Designing a Minibinder Against an Actinomyces Acyl Carrier Protein

The most distinctive residue of this site was the serine of the DSL motif, where acyl carrier proteins carry their phosphopantetheine arm. In the target, an acyl carrier protein from Actinomyces, it lay beside a helical stretch of leucines and threonines bordered by acidic residues.

Target sequence: MGHNAPAPTDDGAPGPSQPKERAVADTAEILSVITQIVAEEAALAPEAVTRDSRFAQDLDIDSLGLLTIATQVEERLDVTLDDSLIPTLPTVGALVDLVAAQRA

Starting binder, a helical design of 88 residues: QSLEEIIARRERNIREFIRRLPEIYERYRRRRRRGPRSFPAATIIDEAYAFYETVLEEAPPELRELVEELGRLLAEARRVLAELEAAA

The two are predicted to dock like this:
């Protein structure tokens, strides 16, 4: 009776079961998550944000906005970012790369 | 995006910055990295002041209270930073 929905509540091997292959998949996930967060902060559609988008020049995101984005990234991807590096990031792709490196 | 929306977004980001500053300083202390001074908080606040000075000059009168709140938030950010640096 309690198992009519077969184990949707028991996610047997969530997330951490294959760390190395998840790191590659995590890079694609990292880009997707960061794109959504950046698009929301810039008040743009997610399709308008790419790896090459420059925070200041293309998206009108200053250092404070970038730190706000970083906080959301830390929460959603369960990472801790080096705060001193965040203001130096020129593009969305640079943030993706920083997150991927810091998760290692 | 309207000027009002831009200013409001900048204010939300300053509030988040004020909240995050103590956490940043604690994180550096806990990890024994280079001290909190390696984080460019003063430069970031100065950048935001430059935007504030622009909107003080250019914003229409109906946004005056919003612009004044931006100034108050920046002054608070400087005070918080000064307190954290004195304690570090």
């Amino acid at each position: 009776m309690g198992h009519n929905a077969p184990a949707p509540t028991d996610d047997g091997a969530p997330g951490p079961s294959q760390p190395k292959e998840r790191a590659v998949a995590d890079t694609a996930e990292i880009l997707s998550v960061i794109t959504q967060i950046v698009a929301e902060e810039a008040a743009l559609a997610p399709e308008a944000v790419t790896r090459d988008s420059r925070f200041a020049q293309d998206l009108d995101i200053d250092s404070l906005g970038l730190l706000t984005i970083a906080t959301q990234v830390e929460e959603r991807l369960d990472v801790t970012l080096d705060d001193s590096l965040i203001p130096t990031l020129p593009t969305v792709g640079a943030l993706v790369d920083l997150v991927a490196a810091q998760r290692a | 995006q309207s000027l009002e929306e831009i200013i409001a977004r900048r204010e939300r980001n300053i509030r988040e910055f004020i909240r995050r500053l103590p956490e940043i300083y604690e994180r550096y202390r806990r990890r024994r990295r280079r001290g909190p001074r390696s984080f460019p908080a003063a430069t970031i606040i100065d950048e935001a002041y430059a935007f504030y000075e622009t909107v003080l000059e250019e914003a229409p009168p109906e946004l005056r209270e919003l612009v004044e709140e931006l100034g108050r938030l920046l002054a608070e950010a400087r005070r918080v930073l000064a307190e954290l640096e004195a304690a570090a």

All structures and outcomes here were model-based predictions, and none was tested experimentally. Each mutant was made by swapping binder residues in the parent sequence, meaning the best design up to that point.

1. The first mutant combined R9P and I24V in helix 1. R9 had rested on target E41 and formed a salt bridge and backbone hydrogen bond with target D60, while I24 had touched target D83. The mutant was predicted to bind far less avidly than the parent sequence and was dropped. No reliable pose emerged. Proline may have disrupted the helix, but its effect could not be separated from that of I24V.

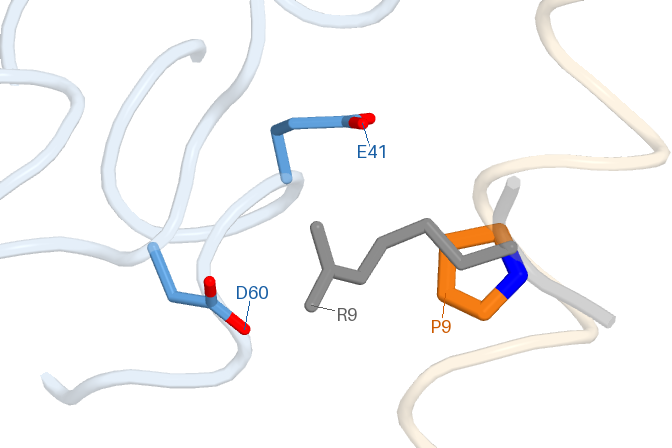
R9P laid onto the earlier pose near target E41 and D60, with the old side chain gray, the new one orange and target residues blue. Only one of the repeated predictions is pictured each time, with dashes for its possible hydrogen bonds; the description keeps to bonds found in a majority of the models.

2. R20P and Y28M also fell in helix 1. R20 had hydrogen-bonded to target T71 and paired with target E74 and D83. Y28 had hydrogen-bonded to target D82 and the backbone of target S84. The takeaway was that predicted binding deteriorated sharply, so the parent sequence stood. The binder could not be placed with confidence, plausibly because of a mid-helix proline, lost polar contacts, or both.

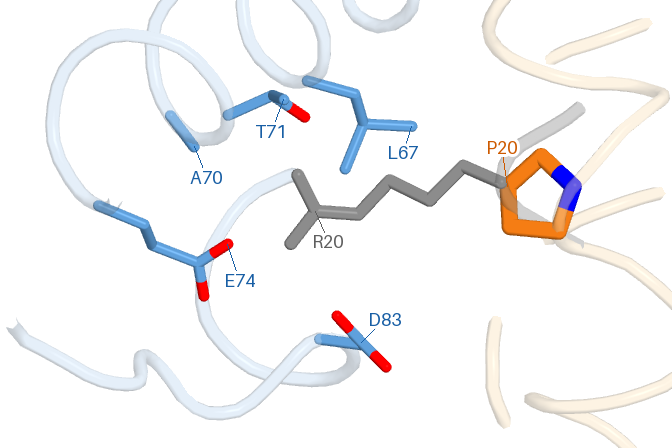
R20P with target T71, E74 and D83.

3. R10I and R27A replaced arginines toward opposite ends of helix 1. R10 had formed salt bridges with target D60 and D62, and R27 with target E74 and D83. Modelled binding after these swaps was greatly reduced, and neither was kept. The binder took a different pose, with I10 only grazing target D62 and A27 grazing target T71 and E75. Charge pairing had probably helped orient the helix.

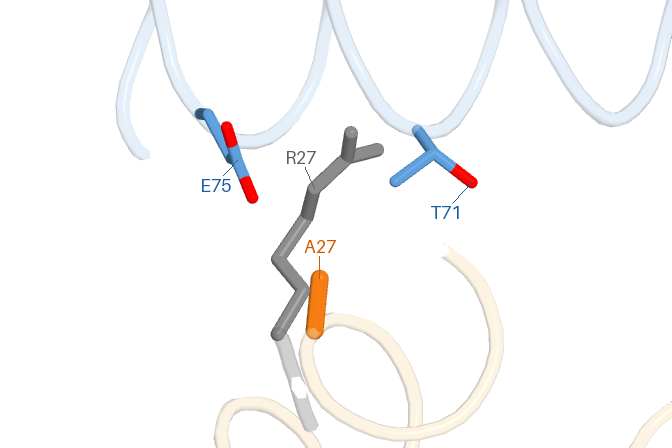
R27A near target T71 and E75, with the old binder laid onto the new pose.

4. R10K in helix 1 came with S38D in the following loop. R10 had paired with target D60 and D62, whereas S38 had scarcely reached target S84. This mutant was expected to bind more avidly, and it became the parent sequence. K10 kept the bridge to target D62, and D38 remained marginal. Binder F39 gained packing on target P87, although contacts with target G65 and S63 were lost. These changes did not clearly explain the gain.

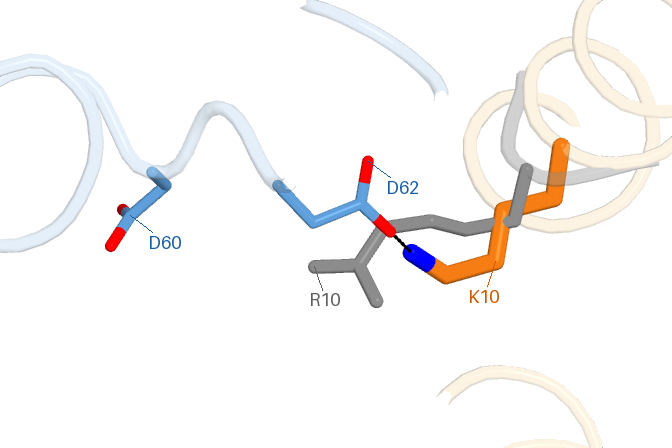
R10K with target D60 and D62.

5. F17N changed a residue in the middle of helix 1 that had lain against target L64 and L67. The takeaway was a steep fall in predicted binding, and the swap was discarded. No dependable pose was found. A small polar amide was presumably a poor cover for leucines, which favor nonpolar neighbors.

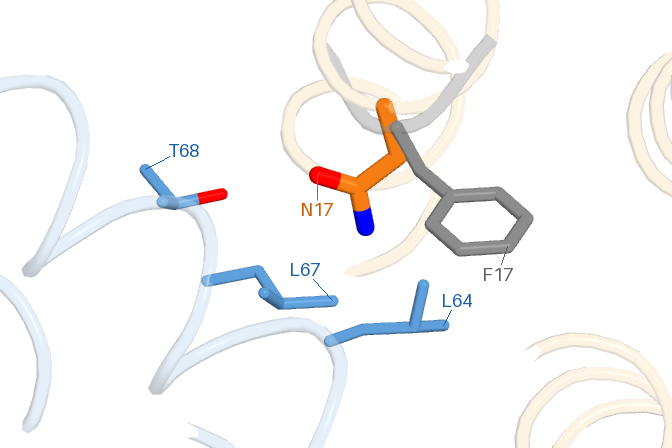
F17N laid onto the earlier pose beside target L64, L67 and T68.

6. N13V, a turn earlier in helix 1, replaced a residue that had hydrogen-bonded to target E41 and touched target L64. Computed binding after the swap was much weaker, leaving the parent sequence in place. The binder's position became uncertain. Valine's side chain could not supply the hydrogen bond, and its branched shape may also have fitted poorly.

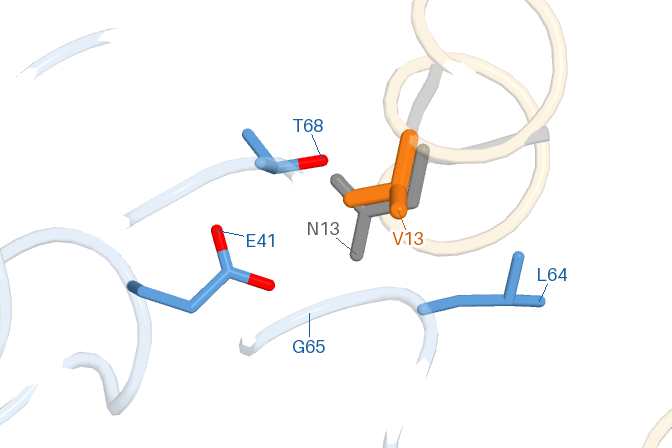
N13V laid onto the earlier pose beside target E41, L64, G65 and T68.

7. This mutant carried Q1M at the N-terminus, R12K and F17D in helix 1, and I44L in helix 2. Q1 had brushed target A42 and A43, and R12 had paired with target E41. F17 had covered target L64 and L67, and I44 target S63 and L64. The mutant was predicted to bind far less avidly and was set aside. In its altered pose, M1 and K12 had no lasting contacts, while L44 kept the same partners. D17 touched target L64 but lay near target D62, making charge repulsion a plausible contributor.

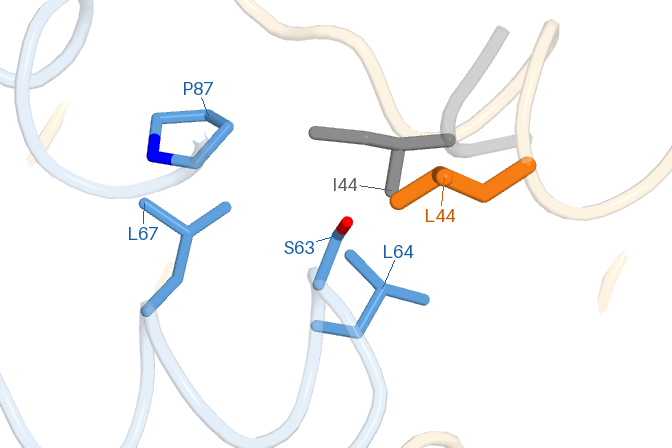
I44L with target S63, L64, L67 and P87.

8. R20S in helix 1 was paired with T43I in helix 2. R20 had bonded to target T71, E74 and D83, while T43 had no regular partner. The takeaway was that expected binding deteriorated greatly, and both swaps were dropped. Neither new residue engaged the target, the pose shifted, and binder R12 lost its bridge to target E41. Removing the arginine from the acidic patch was the likelier cause.

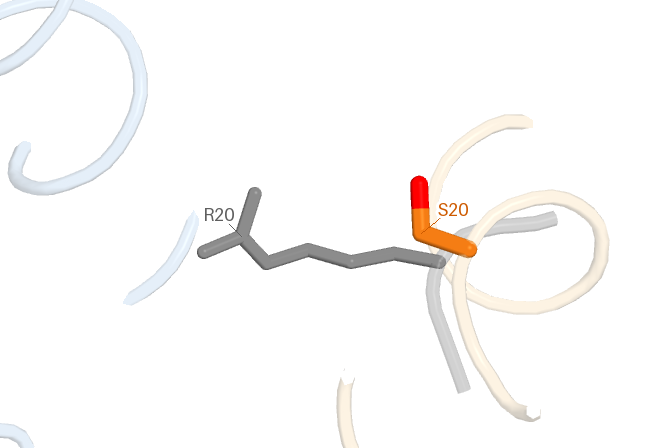
R20S with the old binder laid onto the new pose and no target residue close enough to draw.

9. I24R changed a helix 1 residue that had leaned on target D83. Predicted binding after the swap was improved, and this mutant became the parent sequence. R24 lay along target L67, hydrogen-bonded to target T71 and formed salt bridges with target E74 and D83. As the pose shifted, binder R20 paired with target E75, which also came near binder E16. Arginine probably suited this boundary by offering a hydrocarbon stem to the leucine and a charged tip to the acids.

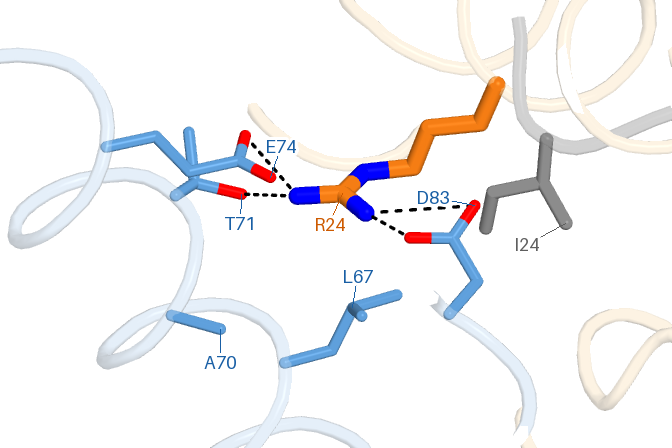
I24R with target L67, T71, E74 and D83.

10. F39E altered a loop residue that by then only skimmed target D83. The mutant was expected to bind much as the parent sequence did and was not adopted. E39 made no persistent contact, and binder P40 came away from target P87. The aromatic ring apparently contributed little in this pose.

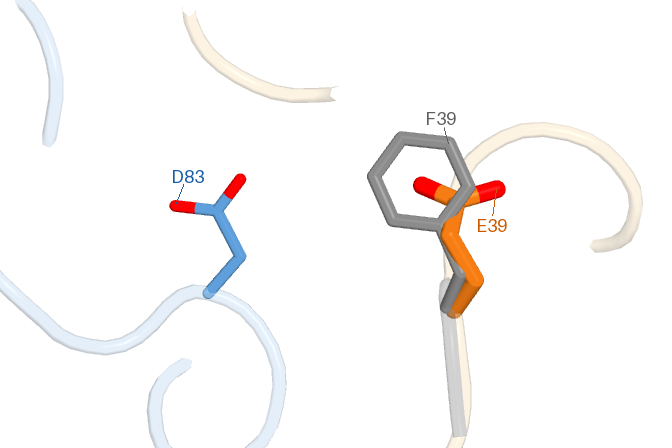
F39E with target D83.

11. P40E in helix 2 accompanied V67A in helix 3. P40 had rested on target P87, and binder V67 had no stable target contact. The takeaway was that modelled binding held about steady, so the parent sequence stayed. Neither new residue engaged the target. Hydrogen bonds gained elsewhere, including those to target T68 and T71, may have offset salt bridges lost at target E75 and D82.

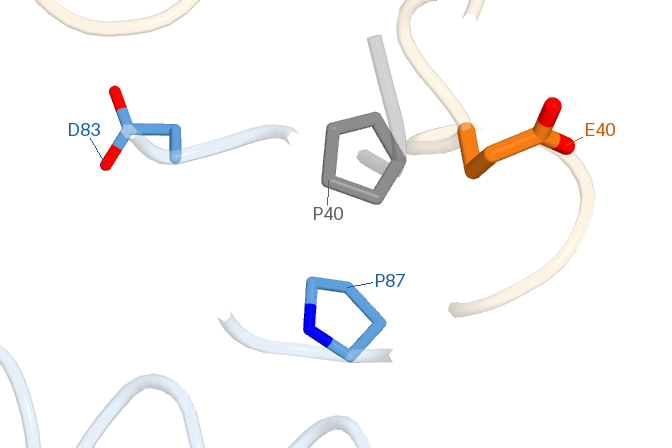
P40E with target D83 and P87.

12. E16S removed a helix 1 carboxylate that had touched target T71 and sat near the like-charged target E75. Predicted binding after the swap was essentially unchanged, and it was not carried forward. S16 hardly reached target T71, so any relief from repulsion may have been cancelled by lost packing.

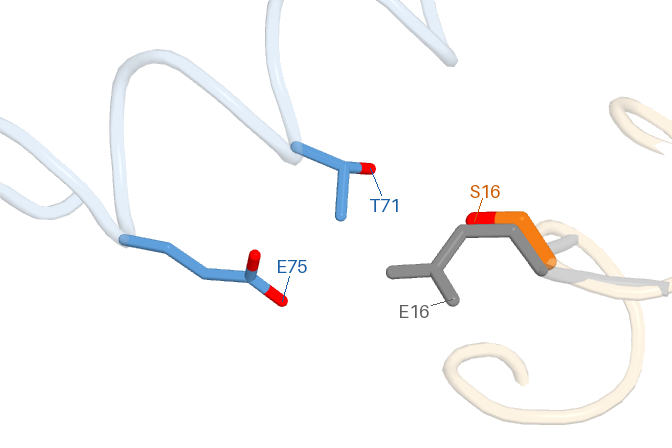
E16S with target T71 and E75.

13. N13Y replaced the helix 1 asparagine that had hydrogen-bonded to target E41 and nestled against target L64 and T68. The mutant was predicted to bind less avidly and was rejected. Y13 kept those contacts and added packing on target E41 and G65, but binder R9 lost its packing on target E41 and binder R31 its bridge to target D82. The bulky ring may have cost more elsewhere than it gained locally.

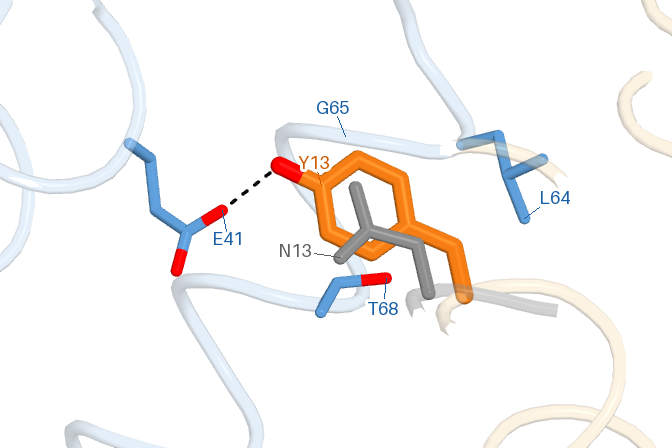
N13Y with target E41, L64, G65 and T68.

14. R9A and R24V both lay in helix 1. R9 had touched target E41 and hydrogen-bonded to the backbone of target E40, while R24 had engaged target L67, T71, E74 and D83. The takeaway was a large drop in computed binding, and the parent sequence was retained. A9 lost touch with the target, and V24 merely rested on target D83. Losing the R24 network probably mattered, given the earlier gain from I24R, though R9A could have contributed.

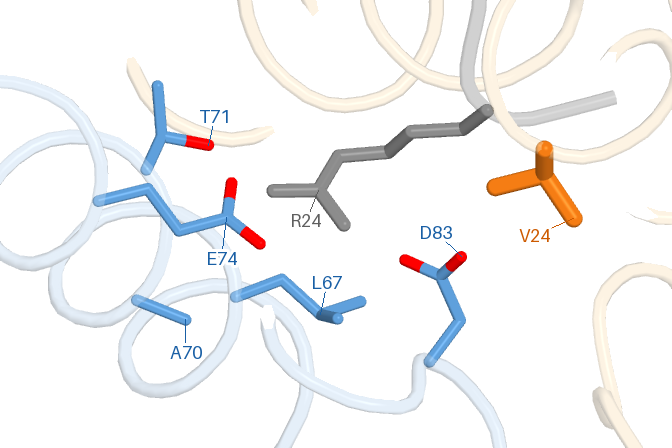
R24V with target L67, T71, E74 and D83.

15. E16I and F17L in helix 1 were combined with P40L and Y49E in helix 2. E16 had touched target T71 near target E75, F17 had covered target L64 and L67, and P40 had met target P87. Y49 had no regular partner. Predicted binding after these swaps was improved, and all entered the parent sequence. I16 packed against target T68 and T71, L17 against target L67, and L40 against target D83, I86 and P87, while E49 stayed uninvolved. Binder K10 now reached target L64, and binder R12 regained its bridge to target E41. Broader nonpolar packing and less repulsion were plausible reasons, but no single swap could be credited.

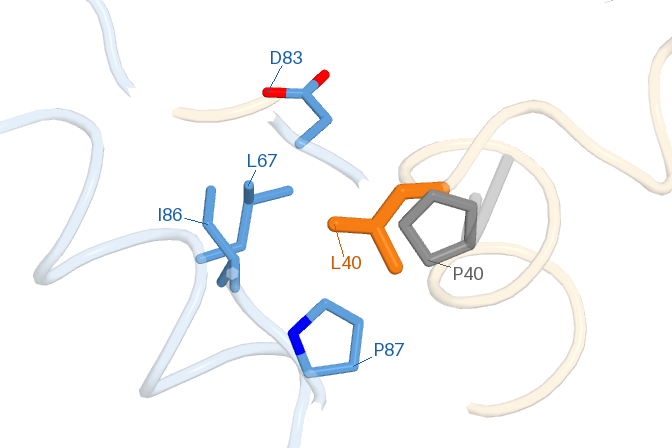
P40L with target L67, D83, I86 and P87.

16. R9L, K10I and L17F in helix 1 came with E53V in helix 2. R9 had contacted target E40 and E41, K10 target D62 and L64, and L17 target L67. E53 had made no lasting contact. The mutant was expected to bind far less avidly and was dropped. No trustworthy pose emerged. Since earlier parent sequences had accommodated F17, suspicion fell mainly on the lost positive charges at positions 9 and 10.

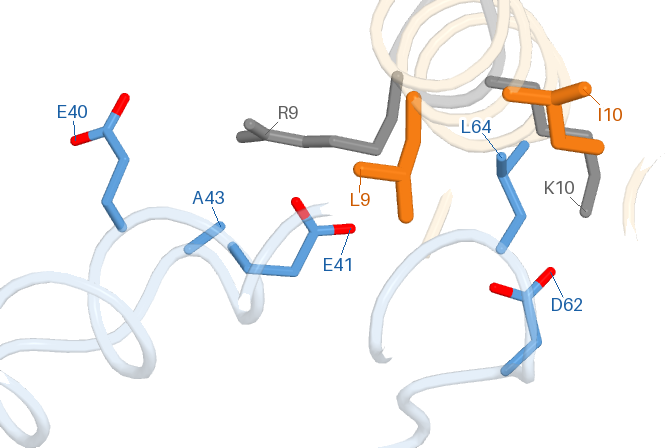
R9L and K10I laid onto the earlier pose near target E40, E41, D62 and L64.

17. R9K in helix 1 was paired with I44V in helix 2. R9 had engaged target E41 and the backbone of target E40, and I44 had sat against target S63, L64 and L67. The takeaway was that predicted binding held roughly steady, and the parent sequence was kept. K9 touched target E41 and hydrogen-bonded to its backbone, V44 kept the same partners, and binder E47 regained a hydrogen bond to target S63. Both swaps apparently preserved the relevant chemistry.

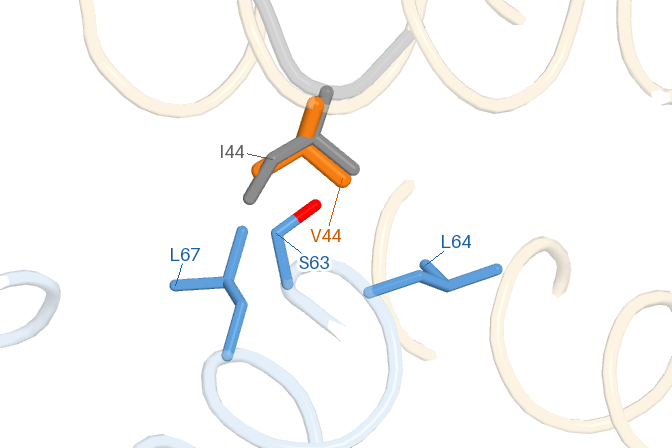
I44V with target S63, L64 and L67.

The best design was mutant 15, which carried R10K, E16I, F17L, I24R, S38D, P40L and Y49E. It was predicted to bind far better than the starting binder, with a confidently modelled interface.

Final sequence: QSLEEIIARKERNIRILIRRLPERYERYRRRRRRGPRDFLAATIIDEAEAFYETVLEEAPPELRELVEELGRLLAEARRVLAELEAAA

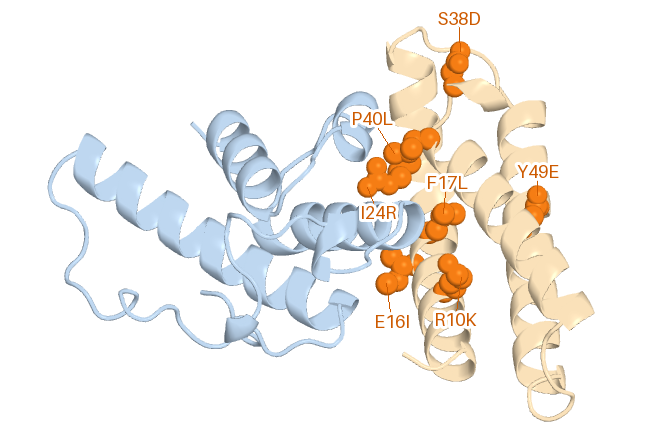
The final complex, with the target pale blue, the binder pale orange and side chains that differ from the start as orange spheres.

Overall, the predictions favored a nonpolar center flanked by positive charge, mostly on binder helix 1. At one end, binder R20, R24 and R27 met the acidic patch of target E74, E75 and D83, with R24 giving the only gain traced to a single swap. At the other, arginine or lysine at binder positions 9 and 10, together with R12, faced target E40, E41 and D62. Binder position 13 did best with a compact hydrogen-bonding asparagine.

In the center, the predictions favored leucine or phenylalanine at binder position 17 and isoleucine or valine at 44, which joined binder I14 in covering target L64 and L67. Binder I16 and L40 extended the packing, although both positions had tolerated polar residues. The models disfavored polar or acidic residues at 17, valine or tyrosine at 13, and mutants that put proline within helix 1 or stripped the positive charges facing the target's acids.